User: A tryptophan stands out on one strand of this site on D-ribose pyranase, with a second strand and helices nearby. How does my nanobody sit there?

Target: MLKTGILNPQILSLLSRVRHTNTIVIADRGFPFWSMIETIDISLIDDMPKVLDVLRAIREQSIFGKAWMAQEFLENNSQTIVDSFATAFERISLAHEPHEQFKKRVPHAIGLIRTGETIQYANIILESA

Starting nanobody: QVQLQESGGGLVQPGGSLRLSCAASGFTFKGYTMSWVRQAPGEGREWVSGINPSGDKTDYADSVKGRFTIARDNVKNTLYLLMDSLKSDDTAVYYCAKILWTIIGGNLEDISSWGQGTQVTVSS

Modelled complex:
Amino acid sequence: MLKTGILNPQILSLLSRVRHTNTIVIADRGFPFWSMIETIDISLIDDMPKVLDVLRAIREQSIFGKAWMAQEFLENNSQTIVDSFATAFERISLAHEPHEQFKKRVPHAIGLIRTGETIQYANIILESA
Amino acid sequence: QVQLQESGGGLVQPGGSLRLSCAASGFTFKGYTMSWVRQAPGEGREWVSGINPSGDKTDYADSVKGRFTIARDNVKNTLYLLMDSLKSDDTAVYYCAKILWTIIGGNLEDISSWGQGTQVTVSS
Repeated sequence: MLKTGILNPQILSLLSRVRHTNTIVIADRGFPFWSMIETIDISLIDDMPKVLDVLRAIREQSIFGKAWMAQEFLENNSQTIVDSFATAFERISLAHEPHEQFKKRVPHAIGLIRTGETIQYANIILESA
Repeated sequence: QVQLQESGGGLVQPGGSLRLSCAASGFTFKGYTMSWVRQAPGEGREWVSGINPSGDKTDYADSVKGRFTIARDNVKNTLYLLMDSLKSDDTAVYYCAKILWTIIGGNLEDISSWGQGTQVTVSS
């Protein structure tokens, strides 16, 4: 049995395949389904798991240099929520863009991890360093 | 449409102080890293200072560390630059800049929008 870190075998398999410039998605509960990419759905119920739980676990296992979120995340959420996400990125360069442009990146990802997150527009695209 | 309007520039003696302001509109100010950039006559643009979205992290060019303080007010959507101990070398047009990435950096190519600028003149 693994002692610490990610236990989910599908997420471990995805992370082991990530290479320079590849992207992965961490999605909230309502983000659309993309049939052309691998989807690892780990949602159990609302807010279980949360997007930031997954981000923290992944960040301990892999190195990411850039990230994107929708600018609608900024428009629809409190400063407290915005700050909690910003803190969780640490040294990862985060940009915000319109949700429609954000979604155009998703088909190019090698995998998507779906969570139970209820925060609006809380989807994250991560790019490997 | 992104709008950035600088103010507070002027003529000041060496050793004097000024406070620059930048009024921001047309975007969700609280979510963006902001910077000050300056351009002296006949020179290229120089990154001066940056501040992250929440305002709890700041960075400065070596030429201004200890003399300049960047701040932001996310309620008023305003960026500030407090300039103390001004020198003739600080004479420049100062620009407010909206940055693409939330991490503070001095790469001018990451600037997504600029203001019109405000003139600061330090004369001996």

Model: All structures and binding effects here are computed, not measured. Numbering is sequential along each chain, not by an antibody scheme.

In the binder's CDR3, W101 lies against that tryptophan, W68, and target K66, S93, L94 and A95. Binder T102 pairs backbone to backbone with target L94, while L100 touches target A95 and I103 covers target R91 to S93. In CDR1, T28 and Y32 rest on the target's helical L74, and K30 reaches target N77 and Q79.

User: Does the L100K mutant lose affinity for the target?

Model: No, it gains predicted affinity and becomes the parent for what follows. Lysine rests against target A95 just as leucine does, so the contacts don't explain the gain.

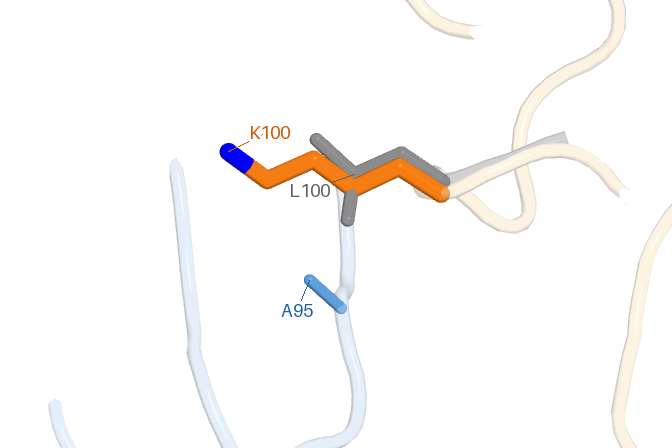
L100K beside target A95, with the old side chain gray, the new one orange and the target's residues blue. In every panel, a dashed line is a polar contact in that particular model; only those that persist from model to model count as bonds in the text.

User: Is this binder improved by K30F, K57R and I103N?

Model: It appears so in the prediction, and all three carry forward. F30 gives up a hydrogen bond to the target's N77 backbone, keeps Q79 and adds hydrophobic V82. N103 trades broader packing for a hydrogen bond to target S93, and R57 in CDR2 just grazes target E90. A ring by the helix and a polar group by the serine are plausible matches, but neither is tested alone.

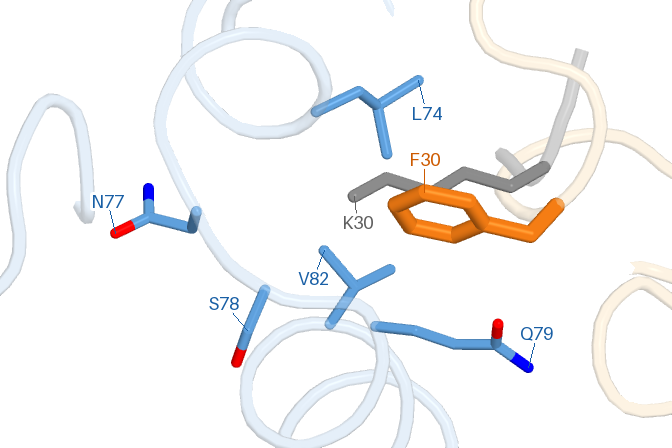
K30F with target N77, Q79 and V82.

User: Do T28I, P53L and S112D weaken or strengthen the association?

Model: They strengthen the modelled association, making this the parent. I28 keeps target L74 and adds E75, while L53 in CDR2 newly brushes target V82, D83 and A86. Position 112 in CDR3 has no steady contact before or after. Extra nonpolar cover on the helices may help, though the credit can't be divided.

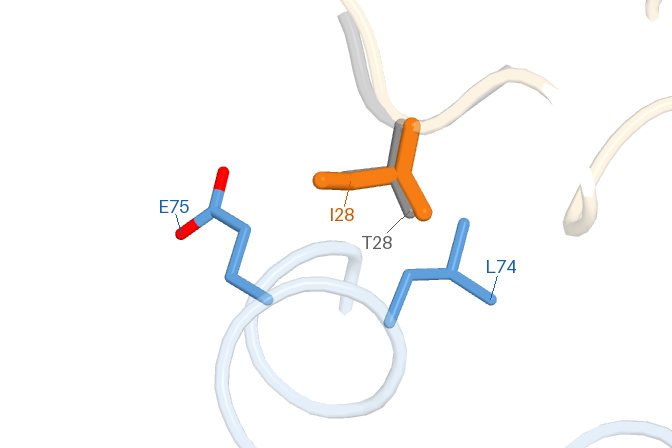
T28I with target L74 and E75.

User: Should I expect F30N to leave binding intact, or change it?

Model: Expect a large change for the worse, so the parent stays. Its F30 lies against target S78, Q79 and V82, whereas asparagine hydrogen-bonds to Q79 and loses the others. Those bonds apparently can't replace the ring's packing.

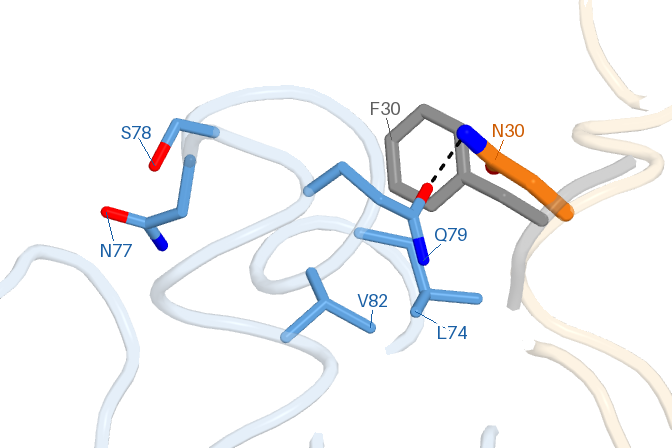
F30N with target S78, Q79 and V82.

User: Does G31A cost us anything in binding?

Model: Yes, much of the predicted binding is lost, and glycine stays. In CDR1, G31 skims target L74, V82 and H96, while the mutant has no reliable placement. Perhaps space is tight, or the loop needs a backbone shape that glycine allows.

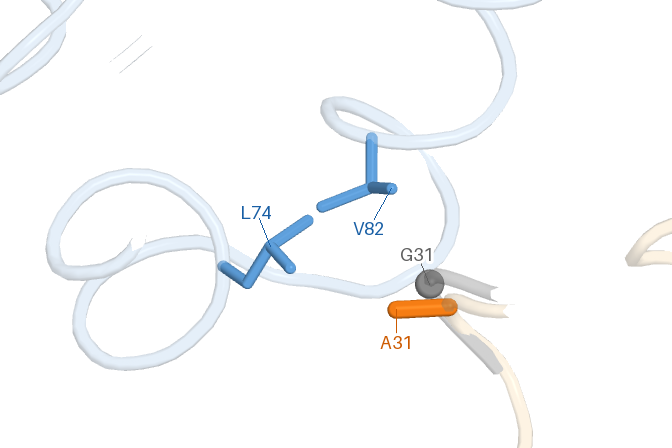
G31A with target L74 and V82.

User: Is G31I likely to make the binder stickier?

Model: No, it is predicted to be far less sticky and is dropped. Glycine's light contacts give way to an uncertain binding arrangement. A branched side chain would plausibly pose the same problems as alanine.

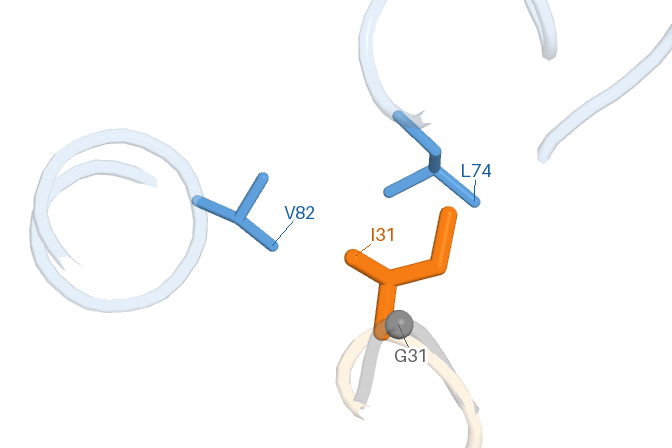
G31I overlaid on the parent's pose, with target L74 and V82.

User: Does the mutant with I99H, K100E and N103Q lose affinity?

Model: No, computed affinity is roughly preserved, though without a gain the parent stays. Position 99 in CDR3 makes no steady contact either way. E100 only brushes target L94 and A95. Q103 has a backbone hydrogen bond to target S93, replacing the parent N103's bonds to S93 and the R91 backbone. In this combination, at least, position 100 needn't be positive.

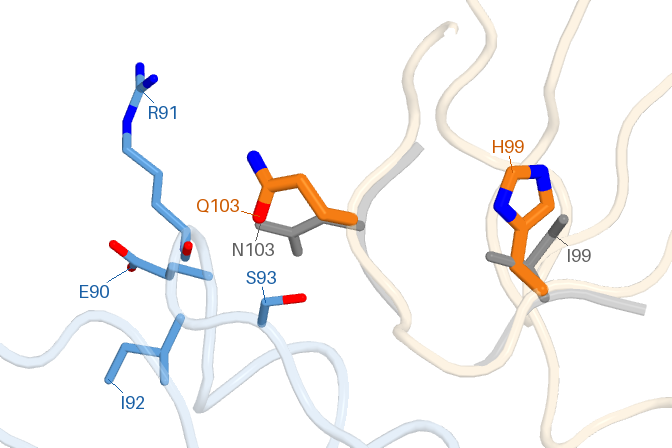
N103Q and I99H with target E90 to S93.

User: Is the parent improved by F30R, K100L and N103T?

Model: It appears not; predicted binding worsens sharply, and none is kept. R30 hydrogen-bonds to target Q79 and the L74 and N77 backbones but leaves S78 and V82. L100 slips off target A95, and T103 touches target E90 instead of bonding to R91 and S93. Binder T102 also loses a hydrogen bond to the target's L94 backbone, so either loop could be responsible.

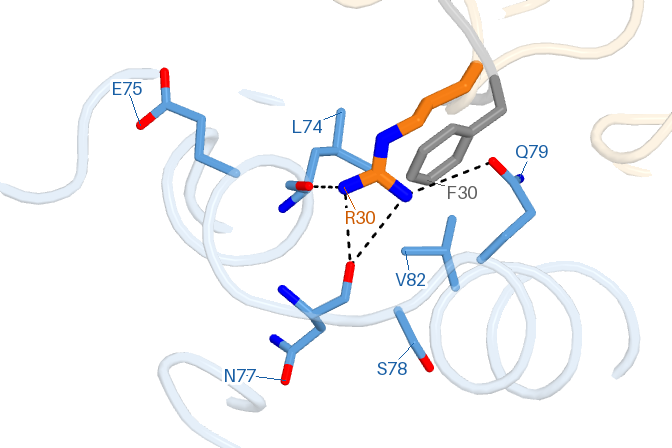
F30R with target L74, N77, Q79 and V82.

User: Do F30Y, G31Y and W101K weaken or strengthen the association?

Model: They greatly weaken it in the prediction, so the parent stands. The mutant can't be placed with confidence. Removing tryptophan's broad face from the target's strands is a plausible cause, but replacing G31 is already costly alone, and F30Y can't be judged separately.

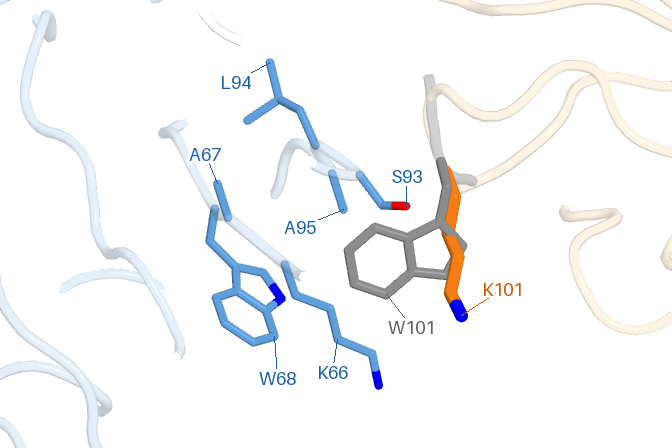
W101K overlaid on the parent's pose, with target K66 and S93 to A95.

User: Should I expect Y32T to leave binding intact, or change it?

Model: Expect it to change, much for the worse; tyrosine stays. Threonine loses the contact with target L74, and although binder L53 settles against target A86, T102 loses a hydrogen bond to the target's L94 backbone. The ring may therefore help seat CDR3 as well as CDR1.

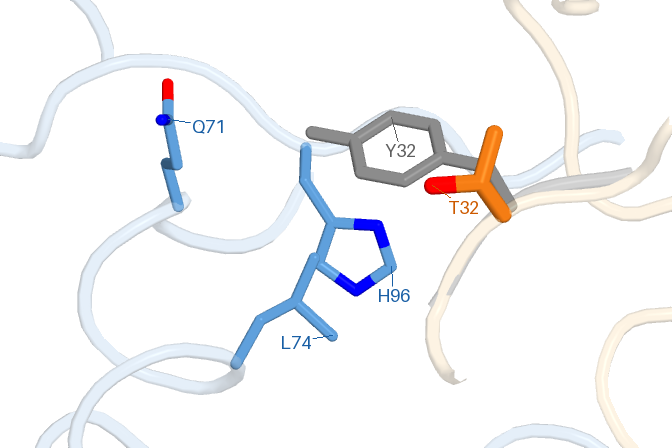
Y32T with target Q71, L74 and H96.

User: Do F30R, I99D and N103I cost us anything?

Model: Yes, the predicted loss is large, and the parent is unchanged. R30 again exchanges packing on target S78 and V82 for bonds to the L74 and N77 backbones. I103 lies along target R91 to S93 without asparagine's hydrogen bonds, and D99 finds no steady partner. Binder K100 leaves target A95, while Y32 gains a hydrogen bond to target Q71. The new polar contacts seem not to compensate.

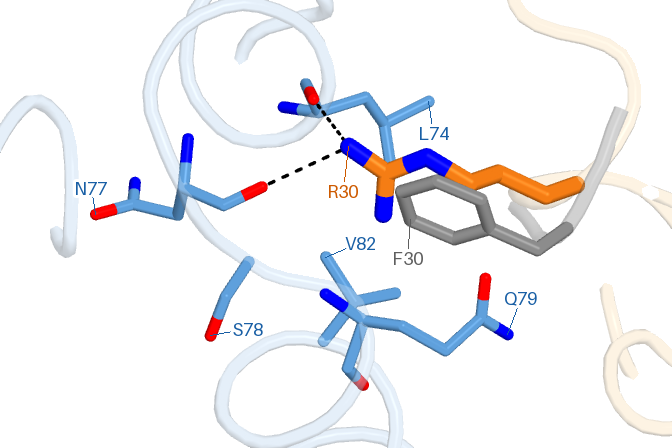
F30R with target L74, N77, S78, Q79 and V82.

User: Are Y32R, T102A and N103S likely to make it stickier?

Model: No, it is expected to be much less sticky, and none carries forward. No dependable pose emerges. The substitutions remove the ring on target L74 and the threonine side chain at target L94, and shorten the reach toward target R91 and S93. Any of these might matter.

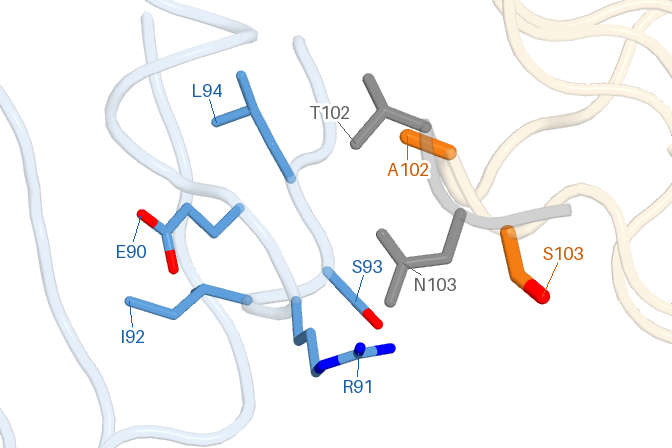
N103S and T102A overlaid on the parent's pose, with target E90 to L94.

User: Does the mutant with I28R, Y32S and W101D lose affinity?

Model: Yes, predicted affinity falls steeply, so the parent remains. The mutant's position on the target is uncertain. Binder I28 and Y32 cover target L74 while W101 spans the strands, so charged or small polar replacements probably strip packing from both areas.

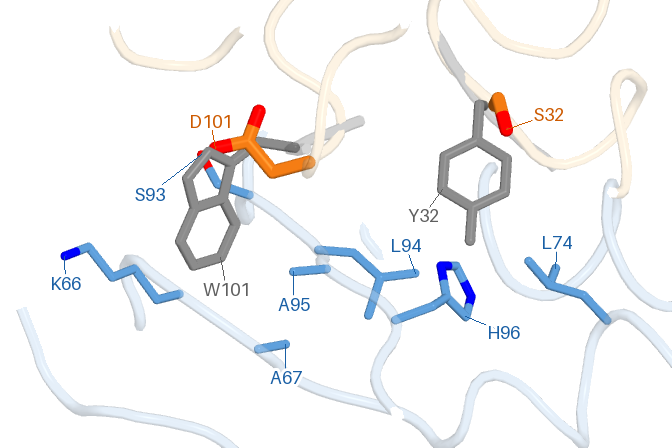
W101D and Y32S overlaid on the parent's pose, with target K66, L74 and S93 to H96.

User: Is the binder improved by I28V, G31A and S54D?

Model: It appears not; modelled binding is far worse, and the mutant is set aside. V28 keeps target L74 but loses E75, and D54 in CDR2 loses serine's faint contact with target D83. A31 now presses on target L74, while F30 leaves target S78. Alanine can thus be accommodated, but its earlier result suggests it contributes to the loss.

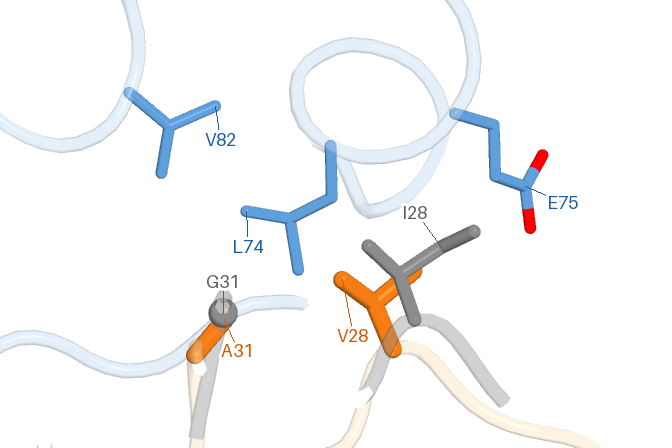
I28V and G31A with target L74, E75 and V82.

User: Do F30T, Y32N and T102L weaken or strengthen the association?

Model: They are predicted to weaken it severely, and the parent is retained. Without a trustworthy pose, the new contacts are unknown. The CDR1 rings facing target V82 and L74 are gone, and leucine lacks threonine's hydroxyl for bonding to the target's L94 backbone. Their separate costs can't be told apart.

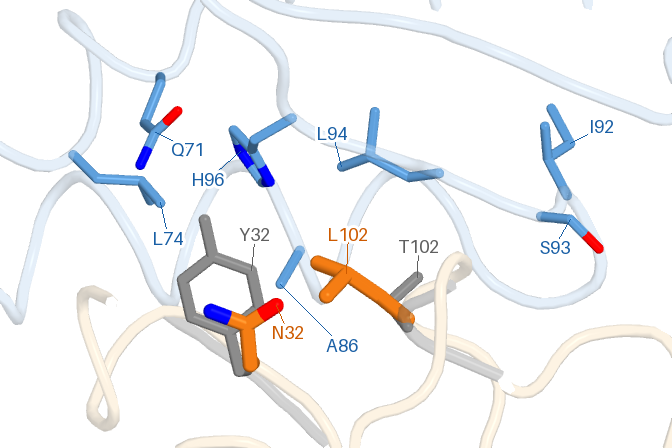
T102L and Y32N with target L74, S93 and L94.

User: Should I expect Y32L to leave binding intact, or change it?

Model: Expect a change greatly for the worse, so Y32 stays. Tyrosine rests on target L74, whereas the leucine mutant finds no convincing placement. Together with Y32T, this suggests that hydrophobicity alone is insufficient and that tyrosine's shape, reach or hydroxyl matters.

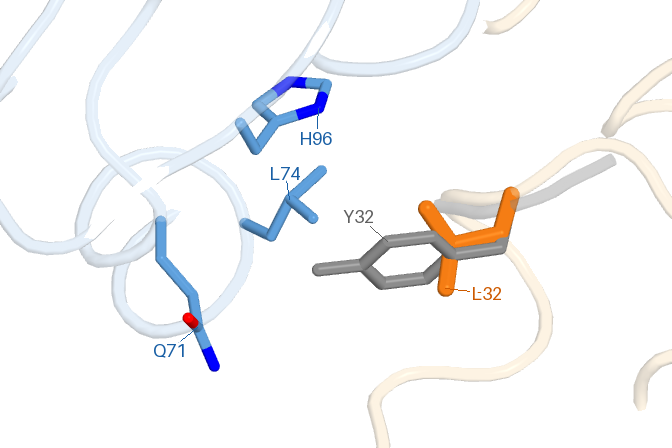
Y32L with target Q71, L74 and H96.

User: Which design is best overall?

Model: The parent carrying T28I, K30F, P53L, K57R, L100K, I103N and S112D. It is predicted to bind far better than the start, with a confidently modelled interface.

Its sequence: QVQLQESGGGLVQPGGSLRLSCAASGFIFFGYTMSWVRQAPGEGREWVSGINLSGDRTDYADSVKGRFTIARDNVKNTLYLLMDSLKSDDTAVYYCAKIKWTNIGGNLEDIDSWGQGTQVTVSS

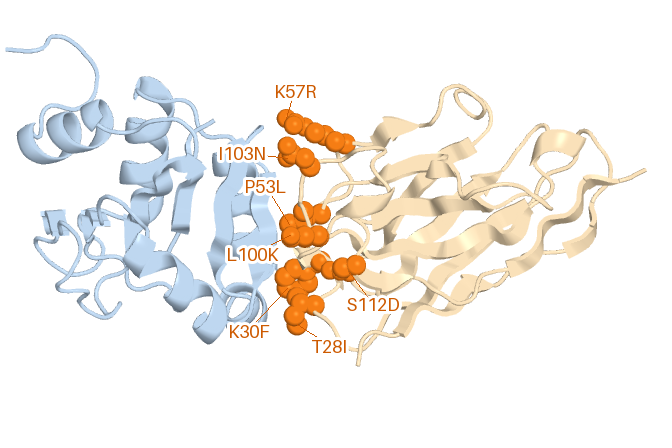
The whole final complex, target pale blue and binder pale orange, with side chains that differ from the start as orange spheres.

User: What does this target want from a binder?

Model: The predictions favor hydrophobic and aromatic CDR1 side chains against the target's helices: I28 on L74 and E75, F30 on Q79, V82 and neighboring S78, and Y32 on L74, with glycine at 31. Single substitutions support F30, G31 and Y32 most directly.

Along the target's strands, they favor a broad aromatic W101 against W68 and its neighbors, T102 hydrogen-bonded to the L94 backbone, and an amide such as N103 near S93, though these positions change only in combinations. At binder position 100, lysine does better than leucine for unclear reasons.

They disfavor adding a side chain at 31, replacing Y32 with a smaller residue, and trading F30's ring for polar groups, even ones that form new hydrogen bonds.